# Mutating a minibinder against a Xylariales DUF6924 protein

The target was a DUF6924 domain-containing protein from Xylariales fungi, possibly just one domain of it. Its site combined a partly hydrophobic helical surface with neighbouring loops bearing polar and acidic side chains.

Target sequence: MARNAGSLLDSTSAIKLRTNPLNMADYPVCCIAEMPLTVLNELLDQAHAGSEELVPNSQHELSIVEAAGDGSSRLPDKVTVPPLNDGFRPFIAGSLEGAAQNVGKAMYFAVLDHQSTTDDSAVLVHRRKDSPLATVRVTFKSVQSLLVSLSMATTGFEEISSIASSQGGIYGRTAETPRKGAPAPRMRLGGN

Starting binder, 91 residues: MAFIALKFFAELRDDEKVIKIIEKAIDEIEENGVDDDDQDDILEKVLNENKDYFKDLLKDVLKKNGYSDGDFDVDEVILKVFKRLLRYFAR

Predicted starting complex, target first:
Amino acid sequence: MARNAGSLLDSTSAIKLRTNPLNMADYPVCCIAEMPLTVLNELLDQAHAGSEELVPNSQHELSIVEAAGDGSSRLPDKVTVPPLNDGFRPFIAGSLEGAAQNVGKAMYFAVLDHQSTTDDSAVLVHRRKDSPLATVRVTFKSVQSLLVSLSMATTGFEEISSIASSQGGIYGRTAETPRKGAPAPRMRLGGN
Amino acid sequence: MAFIALKFFAELRDDEKVIKIIEKAIDEIEENGVDDDDQDDILEKVLNENKDYFKDLLKDVLKKNGYSDGDFDVDEVILKVFKRLLRYFAR
């Protein structure tokens, strides 16, 4: 087989494509806990709104891993667009490592866990060759823009983790407001 | 925080010359790209013919946002943003 010879012939200083861009996968999201559809819709809506704030006319780019009819996982080949119909069934992996086995070859992906049902946060995961999974908790609003930025190599996973630590453990959420006298939310509804 | 690739994407998405470059690449794939290897060859050609223009635009975006060329793998950013532009306009 002459595969190696082909690679050597491409040794110019030209930029090389690694993946056909017209077949690029969207960013996977996998649940590791039972997840109400309302929480899934909030994730999709907030993540899109967060991207819209940075780049007007942003599209939905998250794909929630689905449960197939036989109970196996199915990573859709299209984005998941809210609102989800009542028949939508997310795949529920048994663990973070289980989620990593059901998101294809994605280097970066998001996980919804039990905490996601209470505080609108998700876990971003960095799958590294020969290393344990790295994680950081981020707000739903930050999920899409962070996954896009990580995939474009302009944001490092360690940078996101450092920022999350400085913000009380969740990227995109400032330390909890002081107890009494907390102001009303800046916007009553996300006019994002 | 560095959302620089998203800002670069937004700048190029709205650039008239970039739009024409991307649309021409998509048209050539539709006419000539039978399989993934042929499509990759066409896209690599288009990207590299316009690499200097993309680099000039990226340098401007980096400067506007307080970054230098040394903060990023410029070729990697250009490649990934080019792929996003193709996906965006191929819809």

All structures and outcomes here were computed, and none was tested experimentally. Each candidate carried two binder mutations and was compared with the baseline, the best design up to that point.

## Ile4Arg and Arg87Gln

Arginine in place of Ile4, with glutamine in place of Arg87, seemed to hurt predicted binding badly. Ile4 had rested on the target's Thr154, and Arg87 had formed a salt bridge with its Asp26, which neutral glutamine cannot do. The candidate had no reliable pose, leaving the cause uncertain.

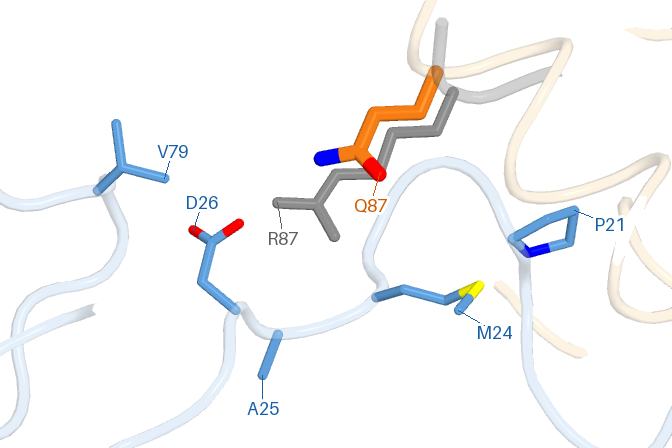
Arg87Gln overlaid on the baseline pose near target Met24 and Asp26, with the old side chain gray, the new one orange and target residues blue. Only one of the repeated predictions is pictured each time, with dashes for its possible hydrogen bonds; only those that persist from model to model count as bonds in the text.

## Leu6Phe and Arg13Lys

With phenylalanine in place of Leu6 and lysine in place of Arg13, modelled binding worsened sharply, and the binder could not be placed with confidence. Leu6 had lain against the target's Ser145 and Val148, while Arg13 had hydrogen-bonded to its Pro56 backbone. The ring may have been too bulky, or lysine too short.

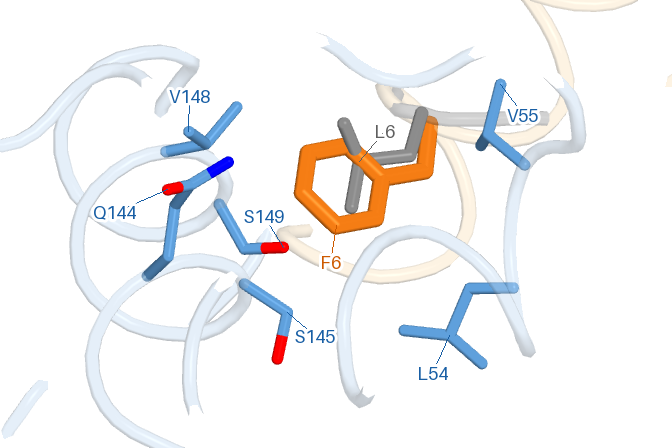
Leu6Phe overlaid on the baseline pose near target Ser145 and Val148.

## Phe3Leu and Ile4Gln

Leucine in place of Phe3 and glutamine in place of Ile4 gave a large loss of predicted affinity. The original pair had covered the target's Leu54, Ser145, Leu146 and Thr154. No dependable pose emerged, perhaps because both mutations reduced the hydrophobic surface available.

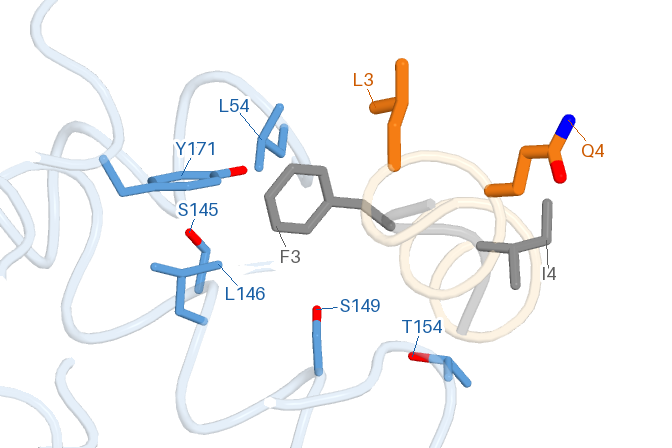
Phe3Leu and Ile4Gln with target Leu54, Leu146 and Thr154.

## Ala5Pro and Arg87Lys

Proline in place of Ala5, with lysine in place of Arg87, raised predicted affinity, and both were carried forward. Lys87 kept the salt bridge to the target's Asp26, added one to Glu61, and leaned on Leu22 and Met24. Pro5 gave up alanine's contacts with target Met152 and Thr154, but as the pose shifted, the binder's Met1 and Ala2 reached target Gly156. Better charge pairing or a stiffer loop could explain the gain.

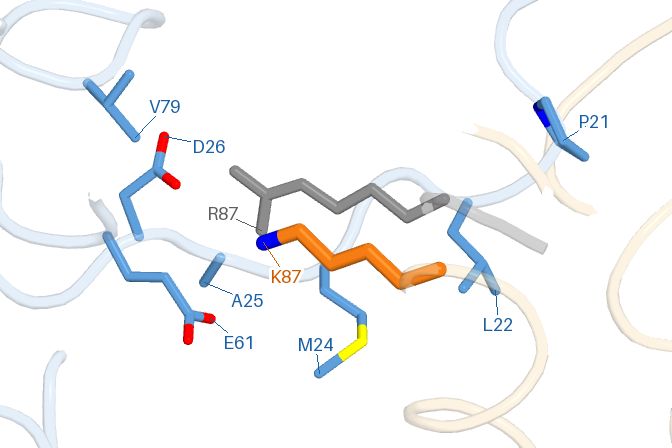
Arg87Lys with target Leu22, Met24, Asp26 and Glu61.

## Ala2Pro and Arg84His

Proline in place of Ala2 and histidine in place of Arg84 seemed to help modelled binding greatly, and this candidate became the baseline. His84 replaced a salt bridge to the target's Glu61 with a hydrogen bond, still lying against Val148 and Met152. Pro2 lost alanine's backbone hydrogen bond to target Gly156 and only grazed the surface. The pose moved, bringing binder Tyr88 and Arg91 onto target Gln59. A compact ring may suit that partly hydrophobic spot, though proline's rigidity could equally have contributed.

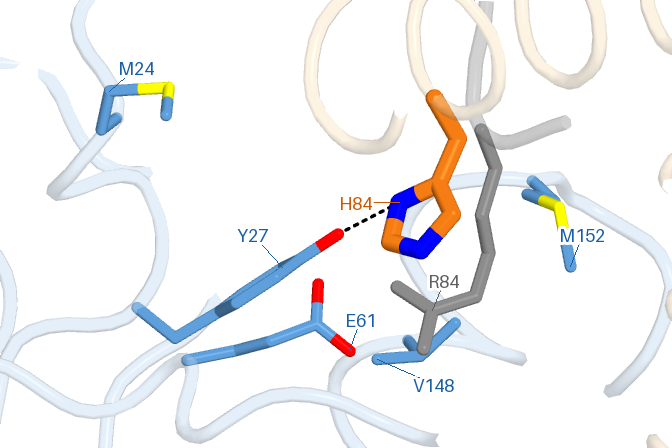
Arg84His with target Glu61, Val148 and Met152.

## Met1Ser and Lys80Tyr

For serine in place of Met1 and tyrosine in place of Lys80, the predicted binding verdict was much worse. Tyr80 covered the same target residues as lysine, Ser151 through Ala153, whereas Ser1 left Gly156 and merely brushed Glu159. The binder's Phe3 slipped off target Thr155 and Ile163, and its Ile4 lost a backbone hydrogen bond to Thr154. Methionine may have helped hold this N-terminal segment in register.

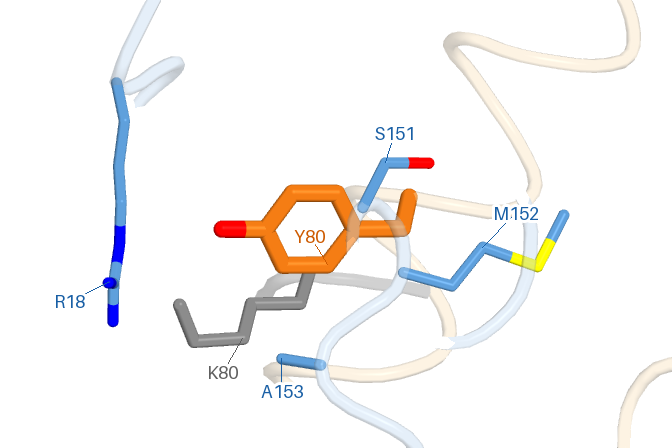
Lys80Tyr with target Ser151, Met152 and Ala153.

## Phe9Tyr and Leu86Ala

Tyrosine in place of Phe9, with alanine in place of Leu86, brought a gain in predicted affinity, and both joined the baseline. Tyr9 lay on the target's Val55 and Met152, as phenylalanine had. Position 86 went from grazing target Pro21 to grazing Leu22. These contacts did not explain the improvement.

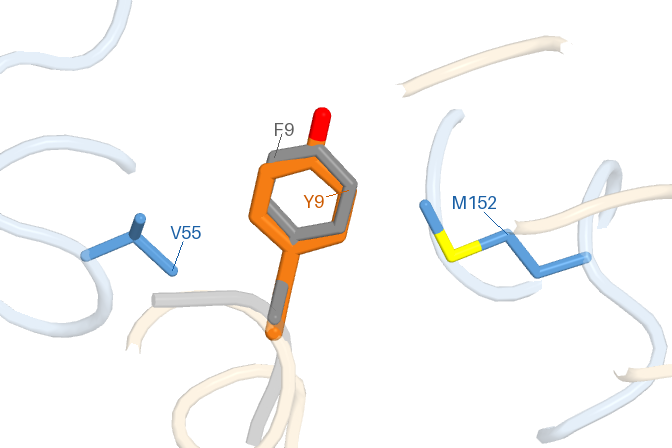
Phe9Tyr with target Val55 and Met152.

## Glu30Leu and Ala90Ser

Leucine in place of Glu30 and serine in place of Ala90 lowered predicted affinity steeply. Glu30 had lain against the target's Arg18 and Ala90 against its Leu22; both replacements made only glancing contact. The binder's Phe3 and Ile4 again slid out of register. Removing a negative charge beside an arginine was one plausible cost.

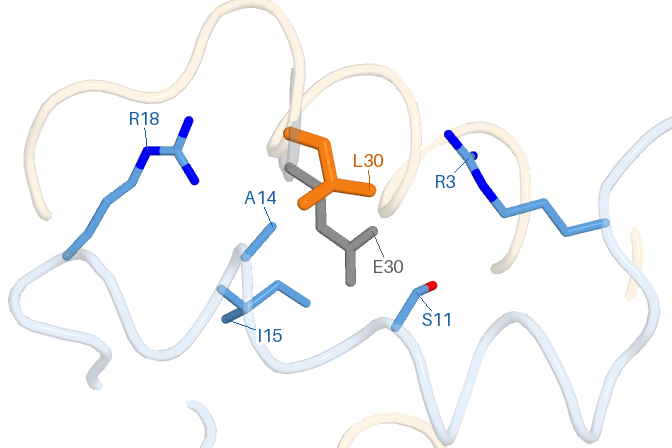
Glu30Leu near target Arg18, with the old binder overlaid on the new pose.

## Phe8Ile and Arg91Pro

Isoleucine in place of Phe8, with proline in place of Arg91, appeared to damage modelled binding severely, leaving no trustworthy pose. Phe8 had covered the target's Thr154. Arg91 had formed a salt bridge with target Asp26 and hydrogen bonds to Gln59 and the His60 backbone. Proline's side chain can supply none of those bonds, although the lost aromatic ring may also have mattered.

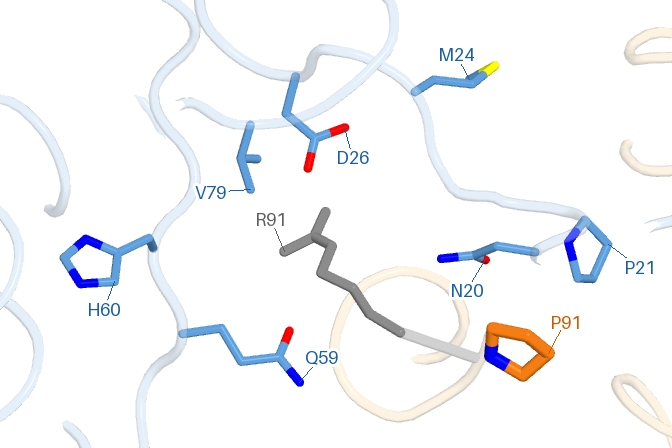
Arg91Pro overlaid on the baseline pose near target Asp26, Gln59 and His60.

## Ala10Arg and Asp69Gln

With arginine in place of Ala10 and glutamine in place of Asp69, computed binding worsened greatly. Alanine had hardly reached the target's Val55; arginine lay on Val55 and Pro56 and hydrogen-bonded to the Leu54 backbone. Position 69 made no lasting contact either way. Binder Phe3 lost target Ile163 and Ile4 lost Thr154, so accommodating arginine may have displaced more valuable contacts.

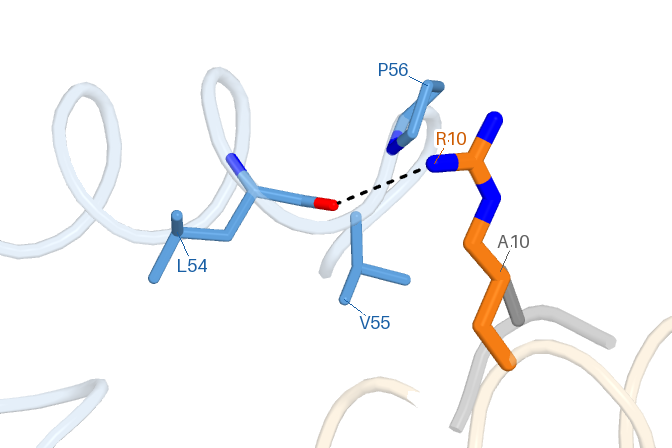
Ala10Arg with target Leu54, Val55 and Pro56.

## Met1Ser and Ala90Ser

Serine in place of both Met1 and Ala90 produced a large predicted affinity loss. Methionine had spread across the target's Ala153, Thr155 and Gly156, whereas Ser1 hydrogen-bonded through its backbone to Glu159. Ser90 only skimmed target Leu22. The binder's Phe3 and Ile4 slipped as before, consistent with a need for a long hydrophobic side chain at position 1.

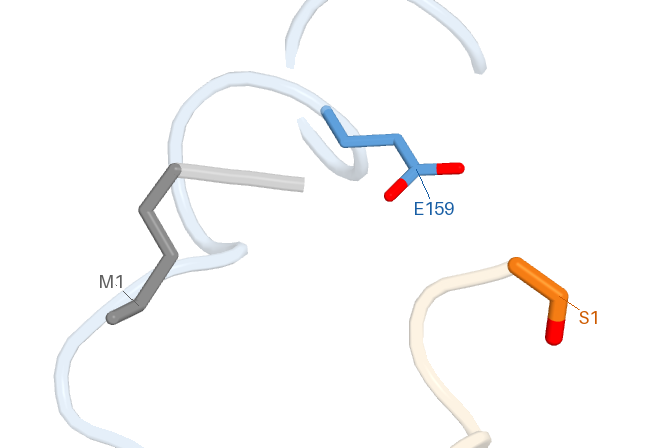
Met1Ser near target Glu159, with the old binder overlaid on the new pose.

## Val77Ile and Ala90Ser

Isoleucine in place of Val77, with serine in place of Ala90, left predicted affinity about unchanged, and the baseline stayed. Ile77 kept valine's contacts with the target's Ala153 and Thr154, and Ser90 remained on its Leu22. Unless the mutations offset each other, serine was tolerated, pointing to Glu30Leu and Met1Ser as the likelier causes of the earlier losses.

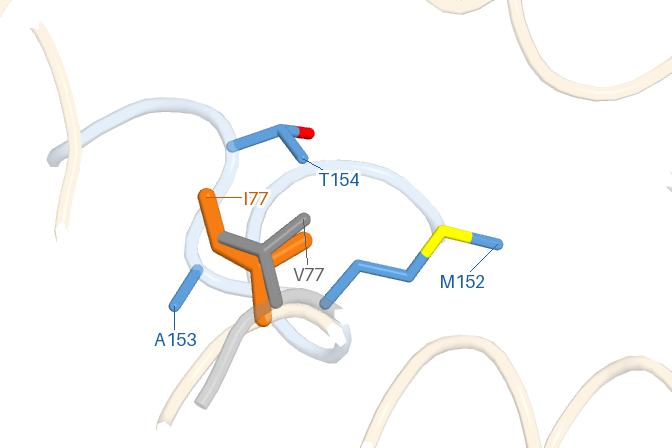
Val77Ile with target Met152, Ala153 and Thr154.

## Met1Asn and Phe3Leu

Asparagine in place of Met1 and leucine in place of Phe3 seemed very harmful to predicted binding. Phe3 had nestled among the target's Leu146, Thr155, Glu159, Ile163 and Tyr171; leucine sat instead by Leu54, Ser145 and Leu146. Asn1 traded methionine's packing for a backbone hydrogen bond to target Glu159, and binder Ile4 left Thr154. The smaller side chains probably could not hold the segment in place.

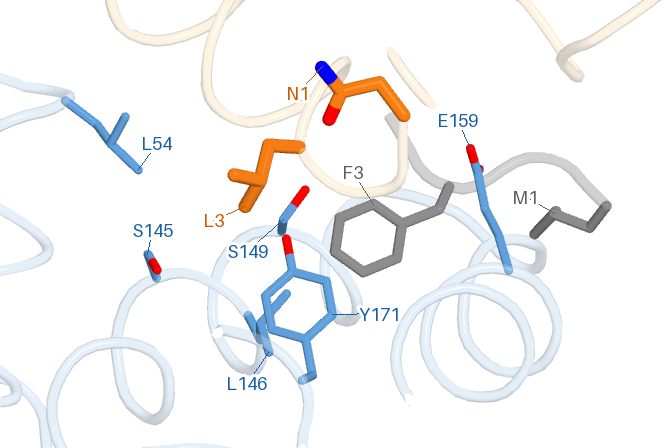
Phe3Leu and Met1Asn near target Leu146, Glu159 and Tyr171, with the old binder overlaid on the new pose.

## Ile4Ser and Leu6Ser

For serine in place of both Ile4 and Leu6, modelled binding was far poorer, with no credible pose. Ile4 had packed against and backbone-paired with the target's Thr154, while Leu6 had sat among its Val55, Ser145, Val148 and Met152. Small polar side chains would presumably leave this largely hydrophobic surface uncovered.

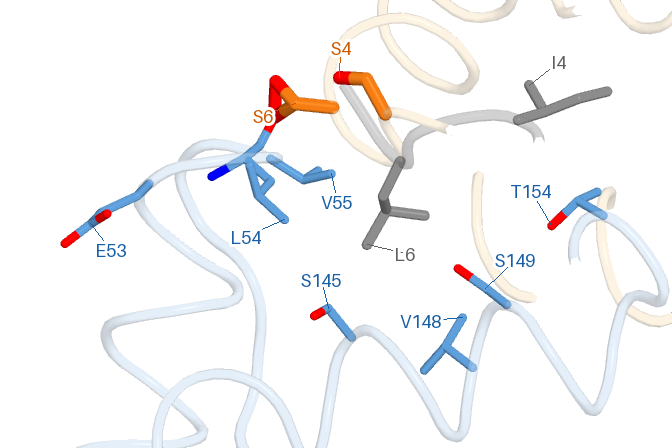
Ile4Ser and Leu6Ser with target Val55, Val148 and Thr154.

## Phe3Lys and Glu30Ala

Lysine in place of Phe3, with alanine in place of Glu30, led to a steep fall in predicted affinity and an unresolved pose. Lysine brought charge where a ring had met the target's Leu146, Ile163 and Tyr171, and alanine removed the acid beside its Arg18. Either could have been costly.

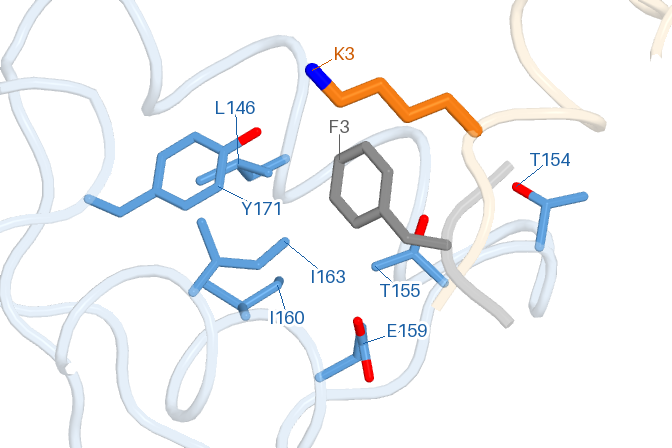
Phe3Lys overlaid on the baseline pose near target Leu146, Ile163 and Tyr171.

## Glu31Trp and Tyr88Leu

Tryptophan in place of Glu31 and leucine in place of Tyr88 lowered predicted affinity greatly. Neither residue at position 31 held a steady target contact. Tyr88 had hydrogen-bonded to the target's Asn57 backbone and both bonded to and rested on Gln59; leucine touched Glu61 instead. The binder's N-terminal segment also slipped, suggesting that tyrosine helped steady the whole pose.

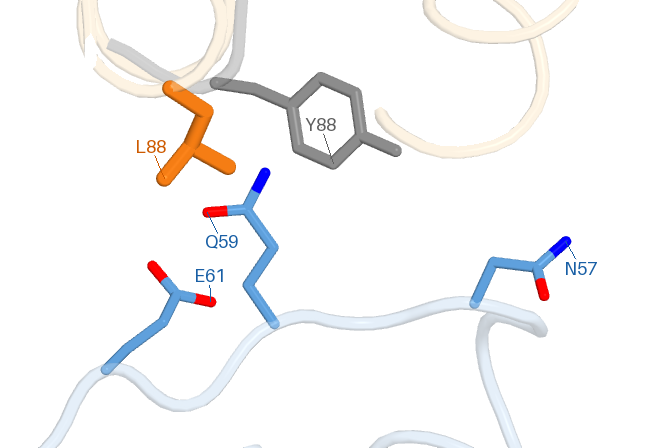
Tyr88Leu with target Asn57, Gln59 and Glu61.

## Met1Asn and Lys80Asn

Asparagine in place of both Met1 and Lys80 appeared to hurt modelled binding, though less severely. Asn80 stayed on the target's Met152, lost Ala153 and gained a hydrogen bond to the Ser151 backbone. Asn1 again turned to target Glu159, and binder Phe3 and Ile4 shifted. The new bond at position 80 may have softened the loss.

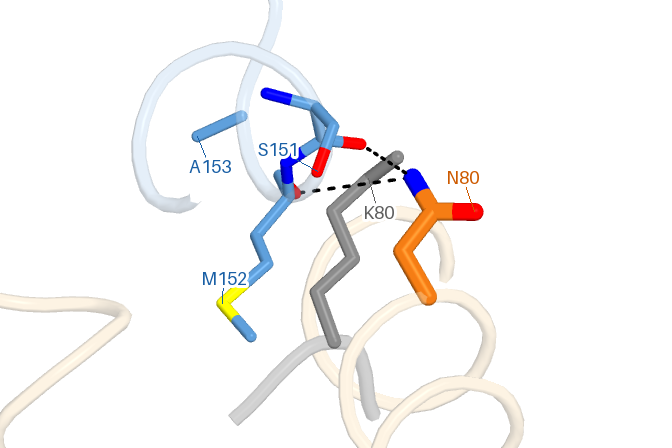
Lys80Asn with target Ser151, Met152 and Ala153.

## Pro2His and Tyr88Thr

With histidine in place of Pro2 and threonine in place of Tyr88, predicted binding worsened sharply. His2, like proline, only brushed the target. Thr88 preserved the contacts with target Gln59 but lost the bond to Asn57, while binder Phe3 left target Thr155, Ile163 and Tyr171. Losing either tyrosine's reach or proline's stiffness could account for this.

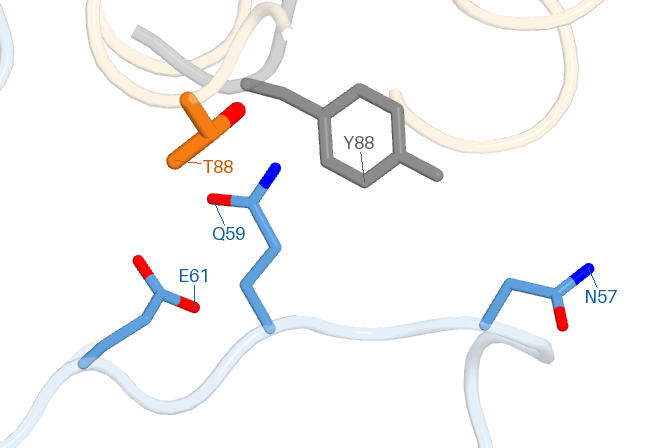
Tyr88Thr with target Asn57, Gln59 and Glu61.

## What this target wants from a binder

The best design carried Ala2Pro, Ala5Pro, Phe9Tyr, Arg84His, Leu86Ala and Arg87Lys. Its modelled interface was confident, and its predicted binding was far better than the starting design's.

Final sequence: MPFIPLKFYAELRDDEKVIKIIEKAIDEIEENGVDDDDQDDILEKVLNENKDYFKDLLKDVLKKNGYSDGDFDVDEVILKVFKHLAKYFAR

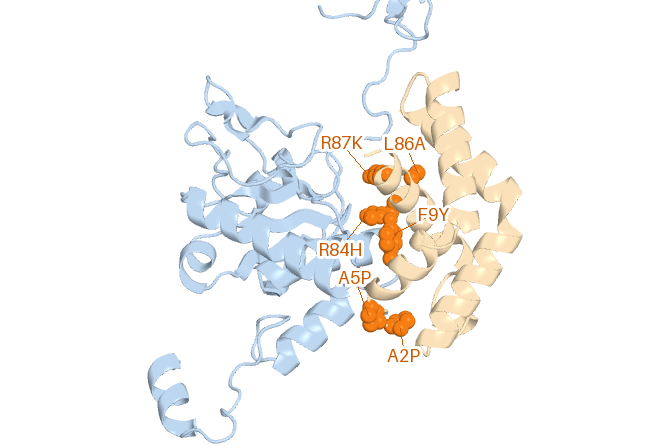
The final complex, with the target pale blue, the binder pale orange and side chains that differ from the start as orange spheres.

The predictions favored a hydrophobic N-terminal segment on the binder: Met1 over the target's Ala153, Thr155 and Gly156, aromatic Phe3 against Leu146, Ile163 and Tyr171, Ile4 backbone-paired with Thr154, and aliphatic Leu6 beside Val148 and Met152. Binder Phe8 and Tyr9 extended that surface, and the prolines at positions 2 and 5 may have stiffened it.

At the binder's other end, they favored polar side chains matched to the target's charges and backbone: His84 to Glu61, positive Lys87 and Arg91 to Asp26, and long, hydrogen-bonding Tyr88 to Asn57 and Gln59. Binder Glu30 beside target Arg18 also looked worth keeping, while positions 77 and 90 seemed to accept conservative mutations.

The predictions argued against polar replacements at binder positions 1, 3, 4 and 6, a ring at 6, shorter side chains at 88, and new contacts gained at the expense of the N-terminal register. Because mutations came in pairs, each single-position preference remained an inference.